Mutating a Minibinder Against a PadR Family Regulator

The target was a PadR family transcriptional regulator from an Acidobacteriota bacterium.

Target sequence: MGIRIRLSHPTLAILDALLAHPAQWHHGYAISLQTSIPSGTLYPILMRLDKRGWLETRWENSVPQGRPRRHLYRLTGAGREWAREELRAAQQREFWKPAASQA

Starting binder sequence: GYKKILKFFESDDFKDSLKKVAKSGKKNFGKAFEKAAEKWVKKIKDDDDLDDDEKKIAEPQAYDVVYRLYEAKKNGDDDFEKAFEALQ

A model of the two together, with the target as the first chain:
């Protein structure tokens, strides 16, 4: 019966957003806007994903003068495979609707 | 834990520092916002009750806050005020 850590709706939304453009680097404000997930919820999720090896991260290399630099995220290769399976499983339980309905 | 990180971002000290940058009239307000984030991150990193993972994520979070305020300030005082109130 034990549920392996069931992913929350905000977590599934973040994964779905990252998988929509898996090769692109995403900054936190953009993820927040796309998912409507506030920073207080977003960053603990990113921290957990990163700790498990599902995210790769870096700082922007080149920043226009006068703009604050941004930290960037994307799923690792293993993270993409894991995330696809988690979203598929959640969809099968009717817990999640894929963003593909937006295309 | 992460609740302590949230209290840092909700503090009057942090919010006041961001408001001071916005009111300073500096042409380099983006850099000033960034310096405010750096100062706040240093306070978090110096806190012995936080673990390394919590400290690691707090820096990007601080920069996200100042980036949002920077974008809003570029658009004008009304947009800045809305973005600042949303931090509450």
């Amino acid at each position: 019966m034990g549920i392996r850590i069931r992913l929350s709706h905000p977590t599934l939304a973040i994964l779905d957003a990252l998988l929509a453009h898996p090769a692109q680097w995403h900054h936190g404000y953009a993820i927040s806007l796309q998912t409507s997930i506030p920073s207080g919820t977003l960053y603990p999720i990113l921290m957990r994903l990163d700790k498990r090896g599902w995210l790769e991260t870096r700082w922007e290399n080149s920043v226009p003068q006068g703009r604050p630099r941004r930290h960037l995220y994307r799923l690792t290769g293993a993270g993409r495979e894991w995330a696809r399976e988690e979203l598929r499983a959640a969809q099968q339980r009717e817990f999640w609707k894929p963003a593909a309905s937006q295309a | 834990g992460y609740k302590k990180i949230l209290k840092f971002f909700e503090s009057d000290d942090f919010k006041d520092s961001l408001k001071k940058v916005a009111k300073s009239g500096k042409k380099n307000f983006g850099k000033a916002f960034e310096k405010a984030a750096e100062k706040w991150v240093k306070k978090i990193k110096d806190d012995d009750d936080l673990d390394d993972d919590e400290k690691k994520i707090a820096e990007p979070q601080a920069y996200d806050v100042v980036y949002r305020l920077y974008e809003a300030k570029k658009n004008g005082d009304d947009d800045f005020e809305k973005a600042f109130e949303a931090l509450q």

All structures and binding effects described here were computed, not measured.

The first candidate changed binder glycine 30 to phenylalanine, and predicted affinity fell sharply. Gly30, in helix 3, had grazed the target's loop at Gly66 and Pro68, whereas the mutant could not be placed reliably on the target. A ring may need more room than that loop allows. The parent sequence was kept.

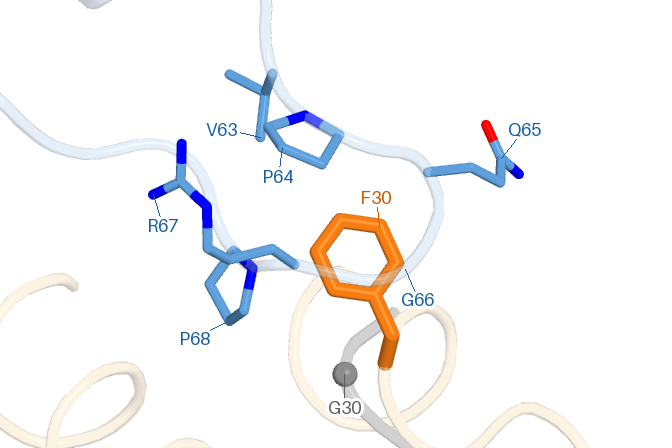
Glycine 30 to phenylalanine, overlaid on the parent's pose near target Gly66 and Pro68, with the old residue gray, the new one orange and the target's residues blue. Throughout, dashed lines are the polar contacts of just the one model drawn; the text counts only contacts that most of the models share.

For glutamate 71 to proline, the predicted affinity class was severely compromised. Glu71 had only brushed target Arg67, yet the candidate had no dependable binding pose. Proline lacks a backbone amide hydrogen and probably disturbed helix 4, which supplied most of the interface.

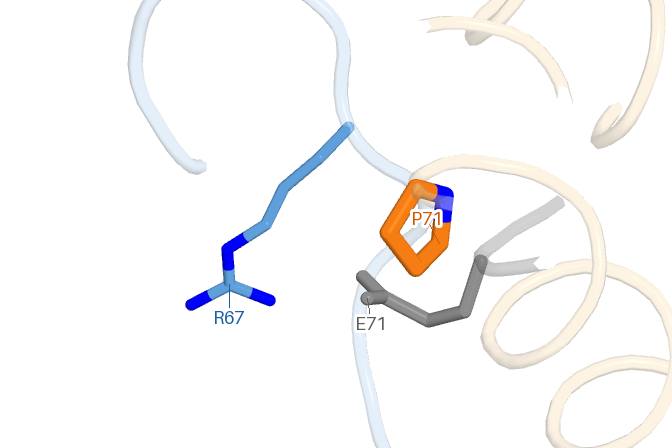
Glutamate 71 to proline, beside target Arg67.

Changing aspartate 53 to glycine, tyrosine 63 to leucine and aspartate 64 to serine was predicted to reduce affinity greatly. In the parent, Asp53 formed a salt bridge with target Lys51, Tyr63 lay against target Trp59 and Arg69, and Asp64 hydrogen-bonded to target Tyr43 and the Tyr29 backbone. No credible complex emerged, and the blame could not be divided among these helix 4 mutations.

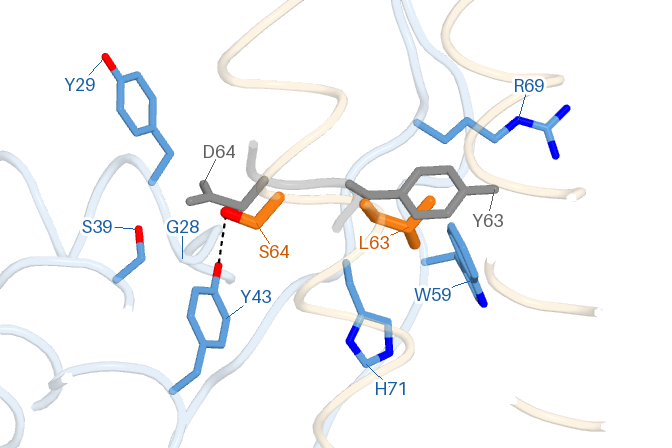
Aspartate 64 to serine and tyrosine 63 to leucine, with target Tyr29, Tyr43, Trp59 and Arg69.

With tyrosine 2 to alanine, lysine 15 to leucine and glycine 30 to tyrosine, modelled affinity dropped steeply. Tyr2 had rested on target Pro44, while Lys15 had no lasting partner. The candidate's placement was uncertain. A ring at position 30 was again a plausible cause, though it was not isolated here.

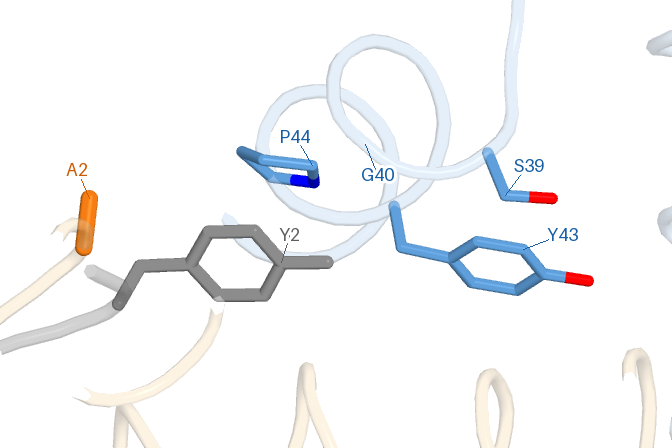
Tyrosine 2 to alanine, overlaid on the parent's pose near target Tyr43 and Pro44.

Tyrosine 67 to phenylalanine fell into the compromised class of predicted affinity. This helix 4 ring still met target His27 and Arg70, but lost its hydrogen bond to Arg70 and its contacts with target Tyr29 and Arg67. The missing hydroxyl had probably helped hold the ring in place.

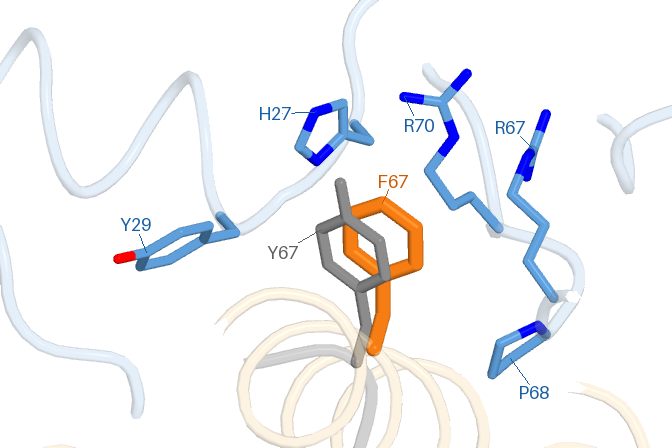
Proline 60 aside, tyrosine 67 to phenylalanine is shown with target His27, Tyr29, Arg67 and Arg70.

Proline 60 to leucine, compared with the parent sequence, was predicted to enhance affinity greatly. Pro60 had reached only target His71, whereas leucine also met target Tyr43 and Trp59. It probably filled this aromatic patch better while restoring a backbone hydrogen bond within helix 4. Binder Gln61 and Arg68 gained hydrogen bonds to target Ser39 and Ser32, respectively, although binder Asp64 let go of target Tyr29. This candidate became the parent.

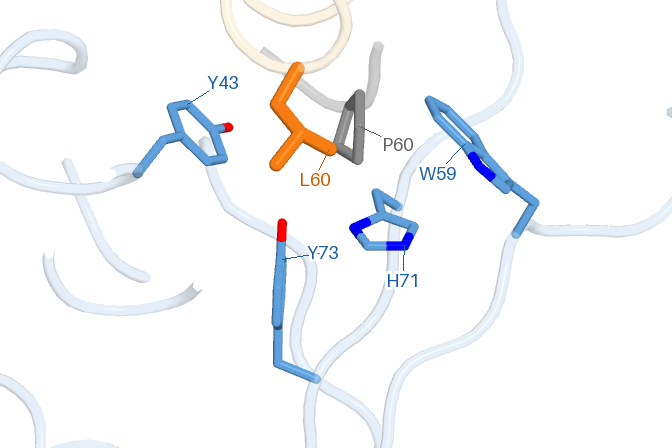
Proline 60 to leucine, among target Tyr43, Trp59, His71 and Tyr73.

When asparagine 28 to glutamate, tyrosine 63 to leucine and leucine 87 to tyrosine were combined, predicted affinity sank far below the new parent's. Leu63 stayed against target Trp59 but lacked tyrosine's hydrogen bond to target Arg69. Position 28 lost a faint touch on target Gln65, and position 87 remained peripheral. These modest changes did not account well for so large a loss.

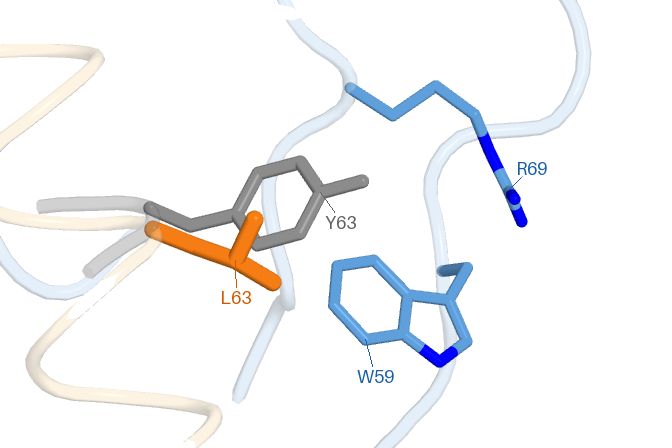
Tyrosine 63 to leucine, beside target Trp59 and Arg69.

For glutamate 38 to asparagine, glutamate 59 to arginine and arginine 68 to isoleucine, the computed affinity class was badly compromised. Binder Arg68 had lain along target Tyr29 and bonded to Ser32, a polar role isoleucine cannot fill. The glutamates had only skimmed target Arg69 and Trp59, but replacing them removed negative charge near an arginine-rich loop. Either effect could have contributed to the lack of a trustworthy pose.

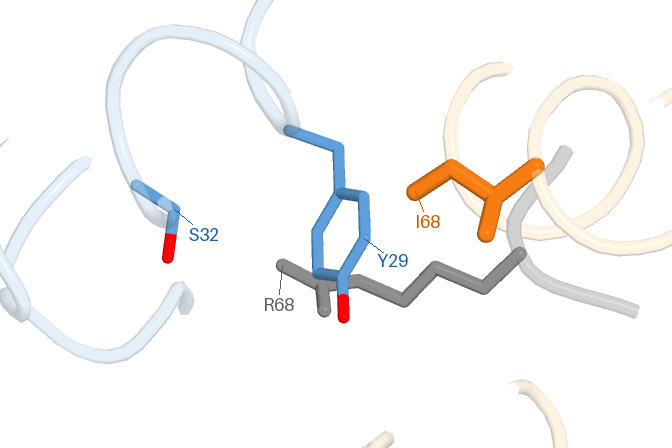
Arginine 68 to isoleucine, with target Tyr29 and Ser32.

Together, phenylalanine 33 to methionine, tyrosine 70 to phenylalanine and alanine 86 to glutamate were predicted to reduce affinity substantially. Binder Phe70 still covered target Arg67 and Pro68, while Met33 lost a marginal touch on that proline. In helix 5, Glu86 lost the backbone hydrogen bonding that alanine had made with target Ser39, and binder Gln61 also left that serine. Releasing Ser39 may have mattered, but no mutation was tested alone.

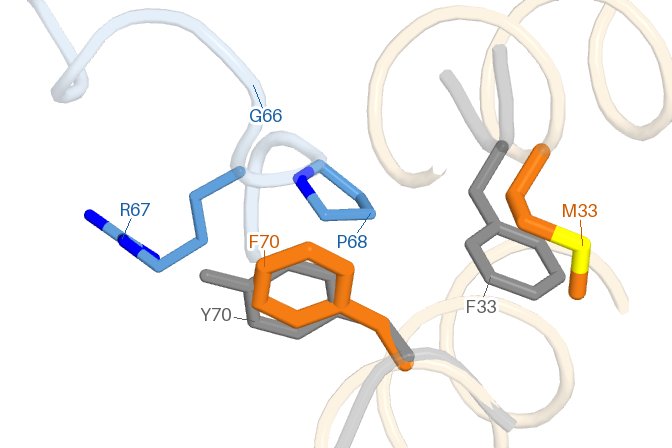
Tyrosine 70 to phenylalanine and phenylalanine 33 to methionine, near target Gly66, Arg67 and Pro68.

With isoleucine 5 to valine, aspartate 47 to asparagine and tyrosine 63 to methionine, predicted affinity climbed. Binder positions 5 and 47 made no persistent target contact before or after. Met63 stayed on target Trp59, a suitable partner for its flexible, sulfur-containing side chain. The bonds from binder positions 63 and 34 to target Arg69 disappeared, but binder Ile57 gained contact with target Tyr43, and binder Tyr67 with target Arg67 and Pro68. Better packing may have outweighed the lost bonds. The credit belonged to the set, which was carried forward as the parent.

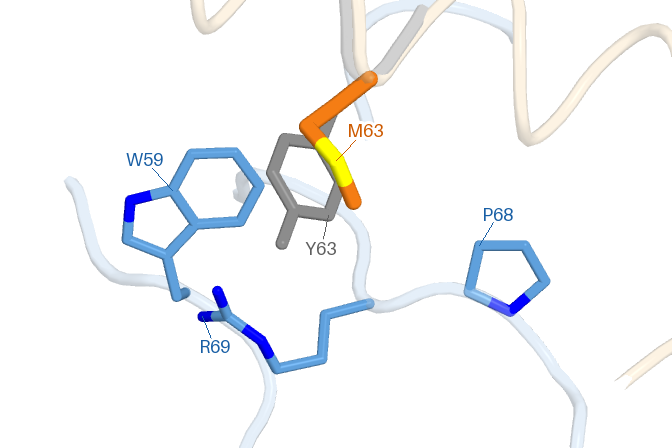
Tyrosine 63 to methionine, with target Trp59, Pro68 and Arg69.

The predicted affinity class for leucine 60 to isoleucine was compromised. Isoleucine reached the same target residues, Tyr43, Trp59 and His71, but the hydrogen bonds from binder Gln61 and Arg68 to target Ser39 and Ser32 vanished. Branching nearer the backbone may have changed how helix 4 sat, suggesting that shape mattered as well as hydrophobicity.

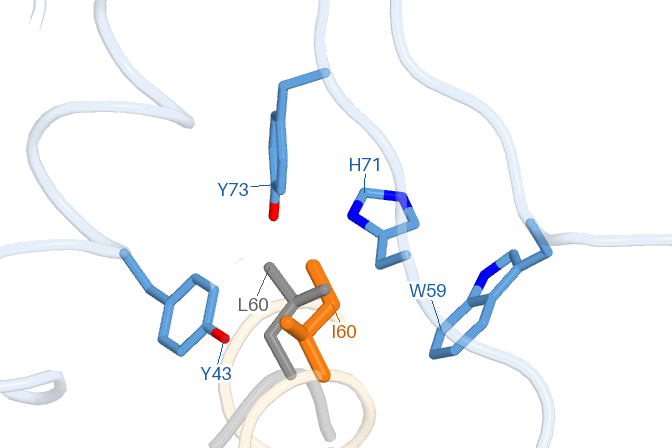
Leucine 60 to isoleucine, among target Tyr43, Trp59, His71 and Tyr73.

Mutating tyrosine 2 to leucine, valine 66 to asparagine and glutamine 88 to isoleucine was expected to reduce affinity heavily. Binder Leu2 and Asn66 kept their contacts with target Pro44 and Pro68, respectively, although a polar amide is a less natural partner for proline than valine is. Ile88 drifted from the target, and binder Ala86 lost a backbone bond to target Ser39. Binder Ile57 and Glu59 also lost packing, so the damage had no single clear source.

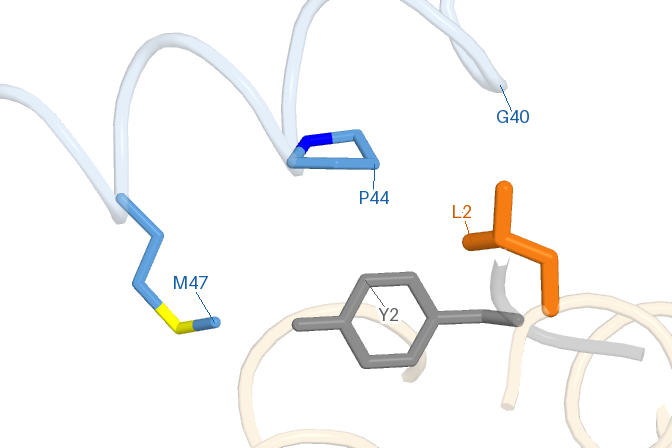
Tyrosine 2 to leucine, near target Gly40, Pro44 and Met47.

When phenylalanine 33 was changed to leucine, modelled affinity declined. Phe33 had no stable contact in this parent, and leucine merely grazed target Pro68. The interface offered no explanation, though the ring may have supported the binder's own fold.

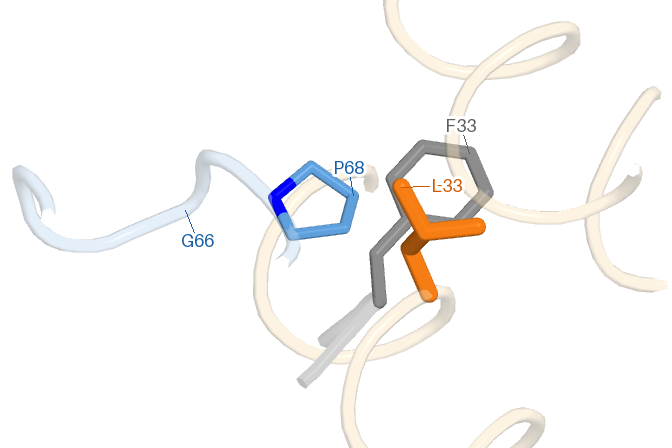
Phenylalanine 33 to leucine, near target Gly66 and Pro68.

For leucine 60 to proline, alanine 62 to valine and methionine 63 to tyrosine, the predicted affinity class was strongly compromised. Binder Tyr63 and Glu34 recovered their bonds to target Arg69, and Val62 stayed clear of the target. However, Pro60 lost target Trp59, and binder Gln61 lost target Ser39. The result agreed with the earlier advantage of leucine over proline, and the restored polar bonds did not rescue it.

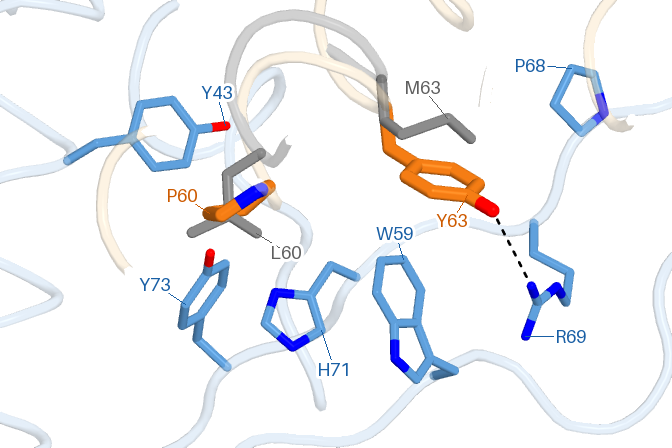
Leucine 60 to proline and methionine 63 to tyrosine, with target Tyr43, Trp59, Arg69 and His71.

Tyrosine 2 to phenylalanine, glycine 30 to leucine and leucine 60 to glycine were jointly predicted to reduce affinity by a wide margin. Phe2 kept target Pro44 and Leu30 pressed against target Gly66, but Gly60 only skimmed the aromatic patch. The binder shifted, and its Asp51 replaced Asp53 in the salt bridge to target Lys51. Both the emptied patch and the bulk at position 30 were plausible causes.

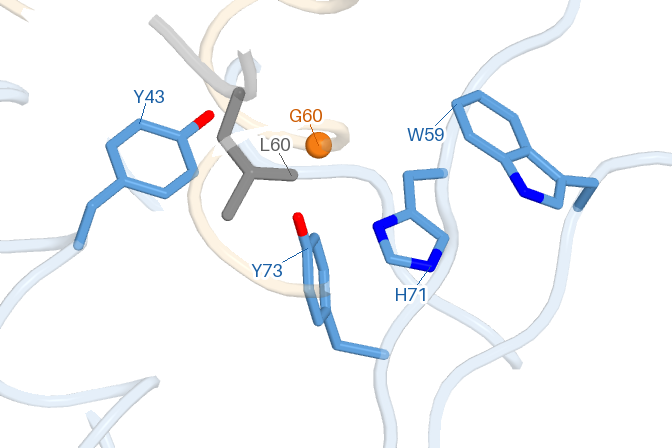
Leucine 60 to glycine, with target Tyr43, Trp59, His71 and Tyr73.

With glutamate 54 to glutamine, predicted affinity was essentially preserved. Neither side chain engaged the target, so this charge on helix 4 seemed dispensable. The parent was retained.

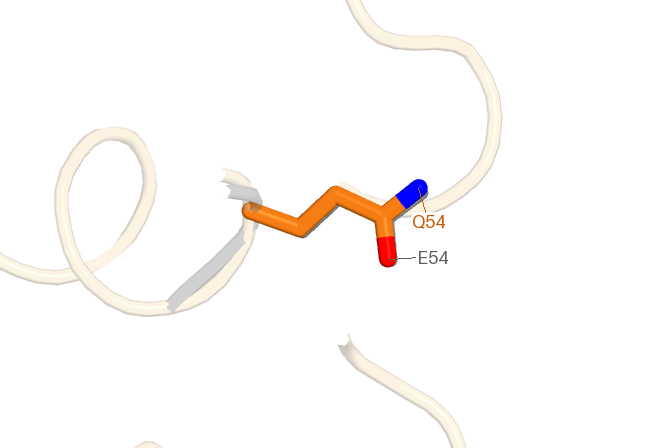
Glutamate 54 to glutamine, with no target residue close enough to draw.

The computed affinity class for tyrosine 2 to asparagine was about unaltered. This loop position lost its contact with target Pro44, and binder Ile57 left target Tyr43, at little apparent cost. That suggested the earlier candidates mutated at position 2 had suffered mainly from their other changes. The parent kept its tyrosine.

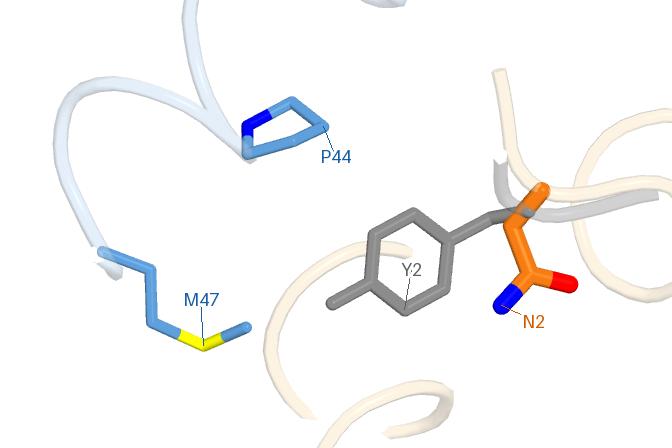
Tyrosine 2 to asparagine, near target Pro44 and Met47.

Glutamine 61 to methionine was predicted to roughly preserve affinity. Methionine gave up the hydrogen bond to target Ser39 but lay against both Ser39 and Gly40. Packing apparently could stand in for that bond, so its loss alone was unlikely to explain earlier declines. The mutation was not adopted.

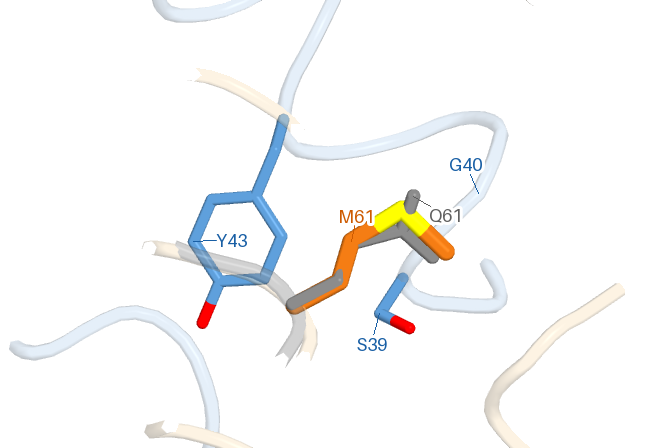
Glutamine 61 to methionine, with target Ser39, Gly40 and Tyr43.

With glutamate 59 to alanine, tyrosine 67 to asparagine and glutamine 88 to leucine, predicted affinity declined. Binder Ala59 no longer reached target Trp59, and Leu88 stayed peripheral. Binder Asn67 touched target Arg70 and bonded to the Arg69 backbone, but gave up tyrosine's bond to Arg70 and its broad contact with target Tyr29, Arg67 and Pro68. This fitted a preference for tyrosine there, without isolating it.

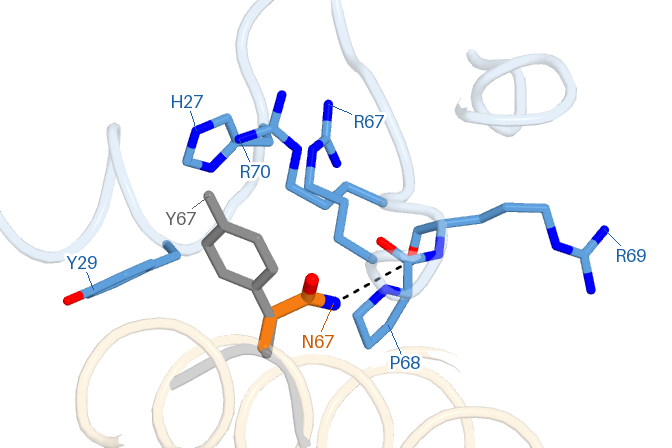
Tyrosine 67 to asparagine, with target Tyr29, Arg67, Pro68, Arg69 and Arg70.

The best design overall carried proline 60 to leucine, isoleucine 5 to valine, aspartate 47 to asparagine and tyrosine 63 to methionine. It had a confidently modelled interface and was predicted to bind far better than the starting binder.

Final binder sequence: GYKKVLKFFESDDFKDSLKKVAKSGKKNFGKAFEKAAEKWVKKIKDNDDLDDDEKKIAELQAMDVVYRLYEAKKNGDDDFEKAFEALQ

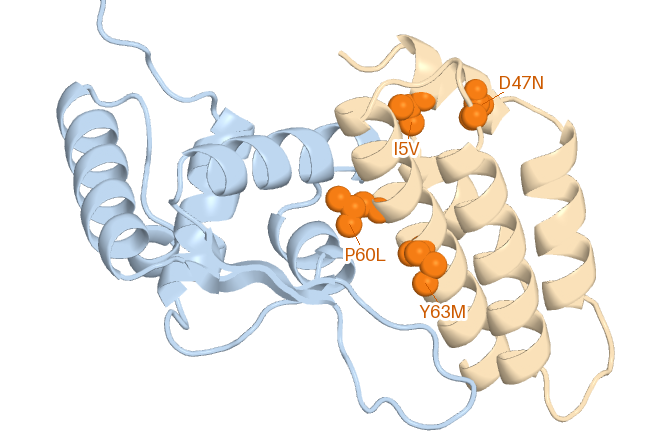
The final complex, with the target pale blue, the binder pale orange and the side chains that differ from the start as orange spheres.

For this target, the predictions favored an unbroken helix 4 with well-fitted side chains. The clearest preferences were leucine at binder position 60, among target Tyr43, Trp59 and His71, and tyrosine at binder position 67, offering a ring to target Tyr29 and the nearby loop and a hydroxyl to target Arg70. Methionine at position 63, against target Trp59, was favored only as part of a set.

Other contacts belonged to the favored design but were not tested singly. On the polar side, binder Asp53 paired with target Lys51, binder Asp64 with target Tyr43, binder Arg68 with target Ser32, and the backbone of binder Ala86 with target Ser39. Binder Ile57 provided a hydrophobic surface for target Tyr43, Pro44 and Met47, while binder Val66 and Tyr70 covered target Pro68.

The predictions tolerated asparagine at binder position 2, glutamine at 54 and methionine at 61. They disfavored proline at 60 or 71, isoleucine at 60, bulk in place of Gly30, leucine in place of Phe33, and loss of the hydroxyl from binder Tyr67.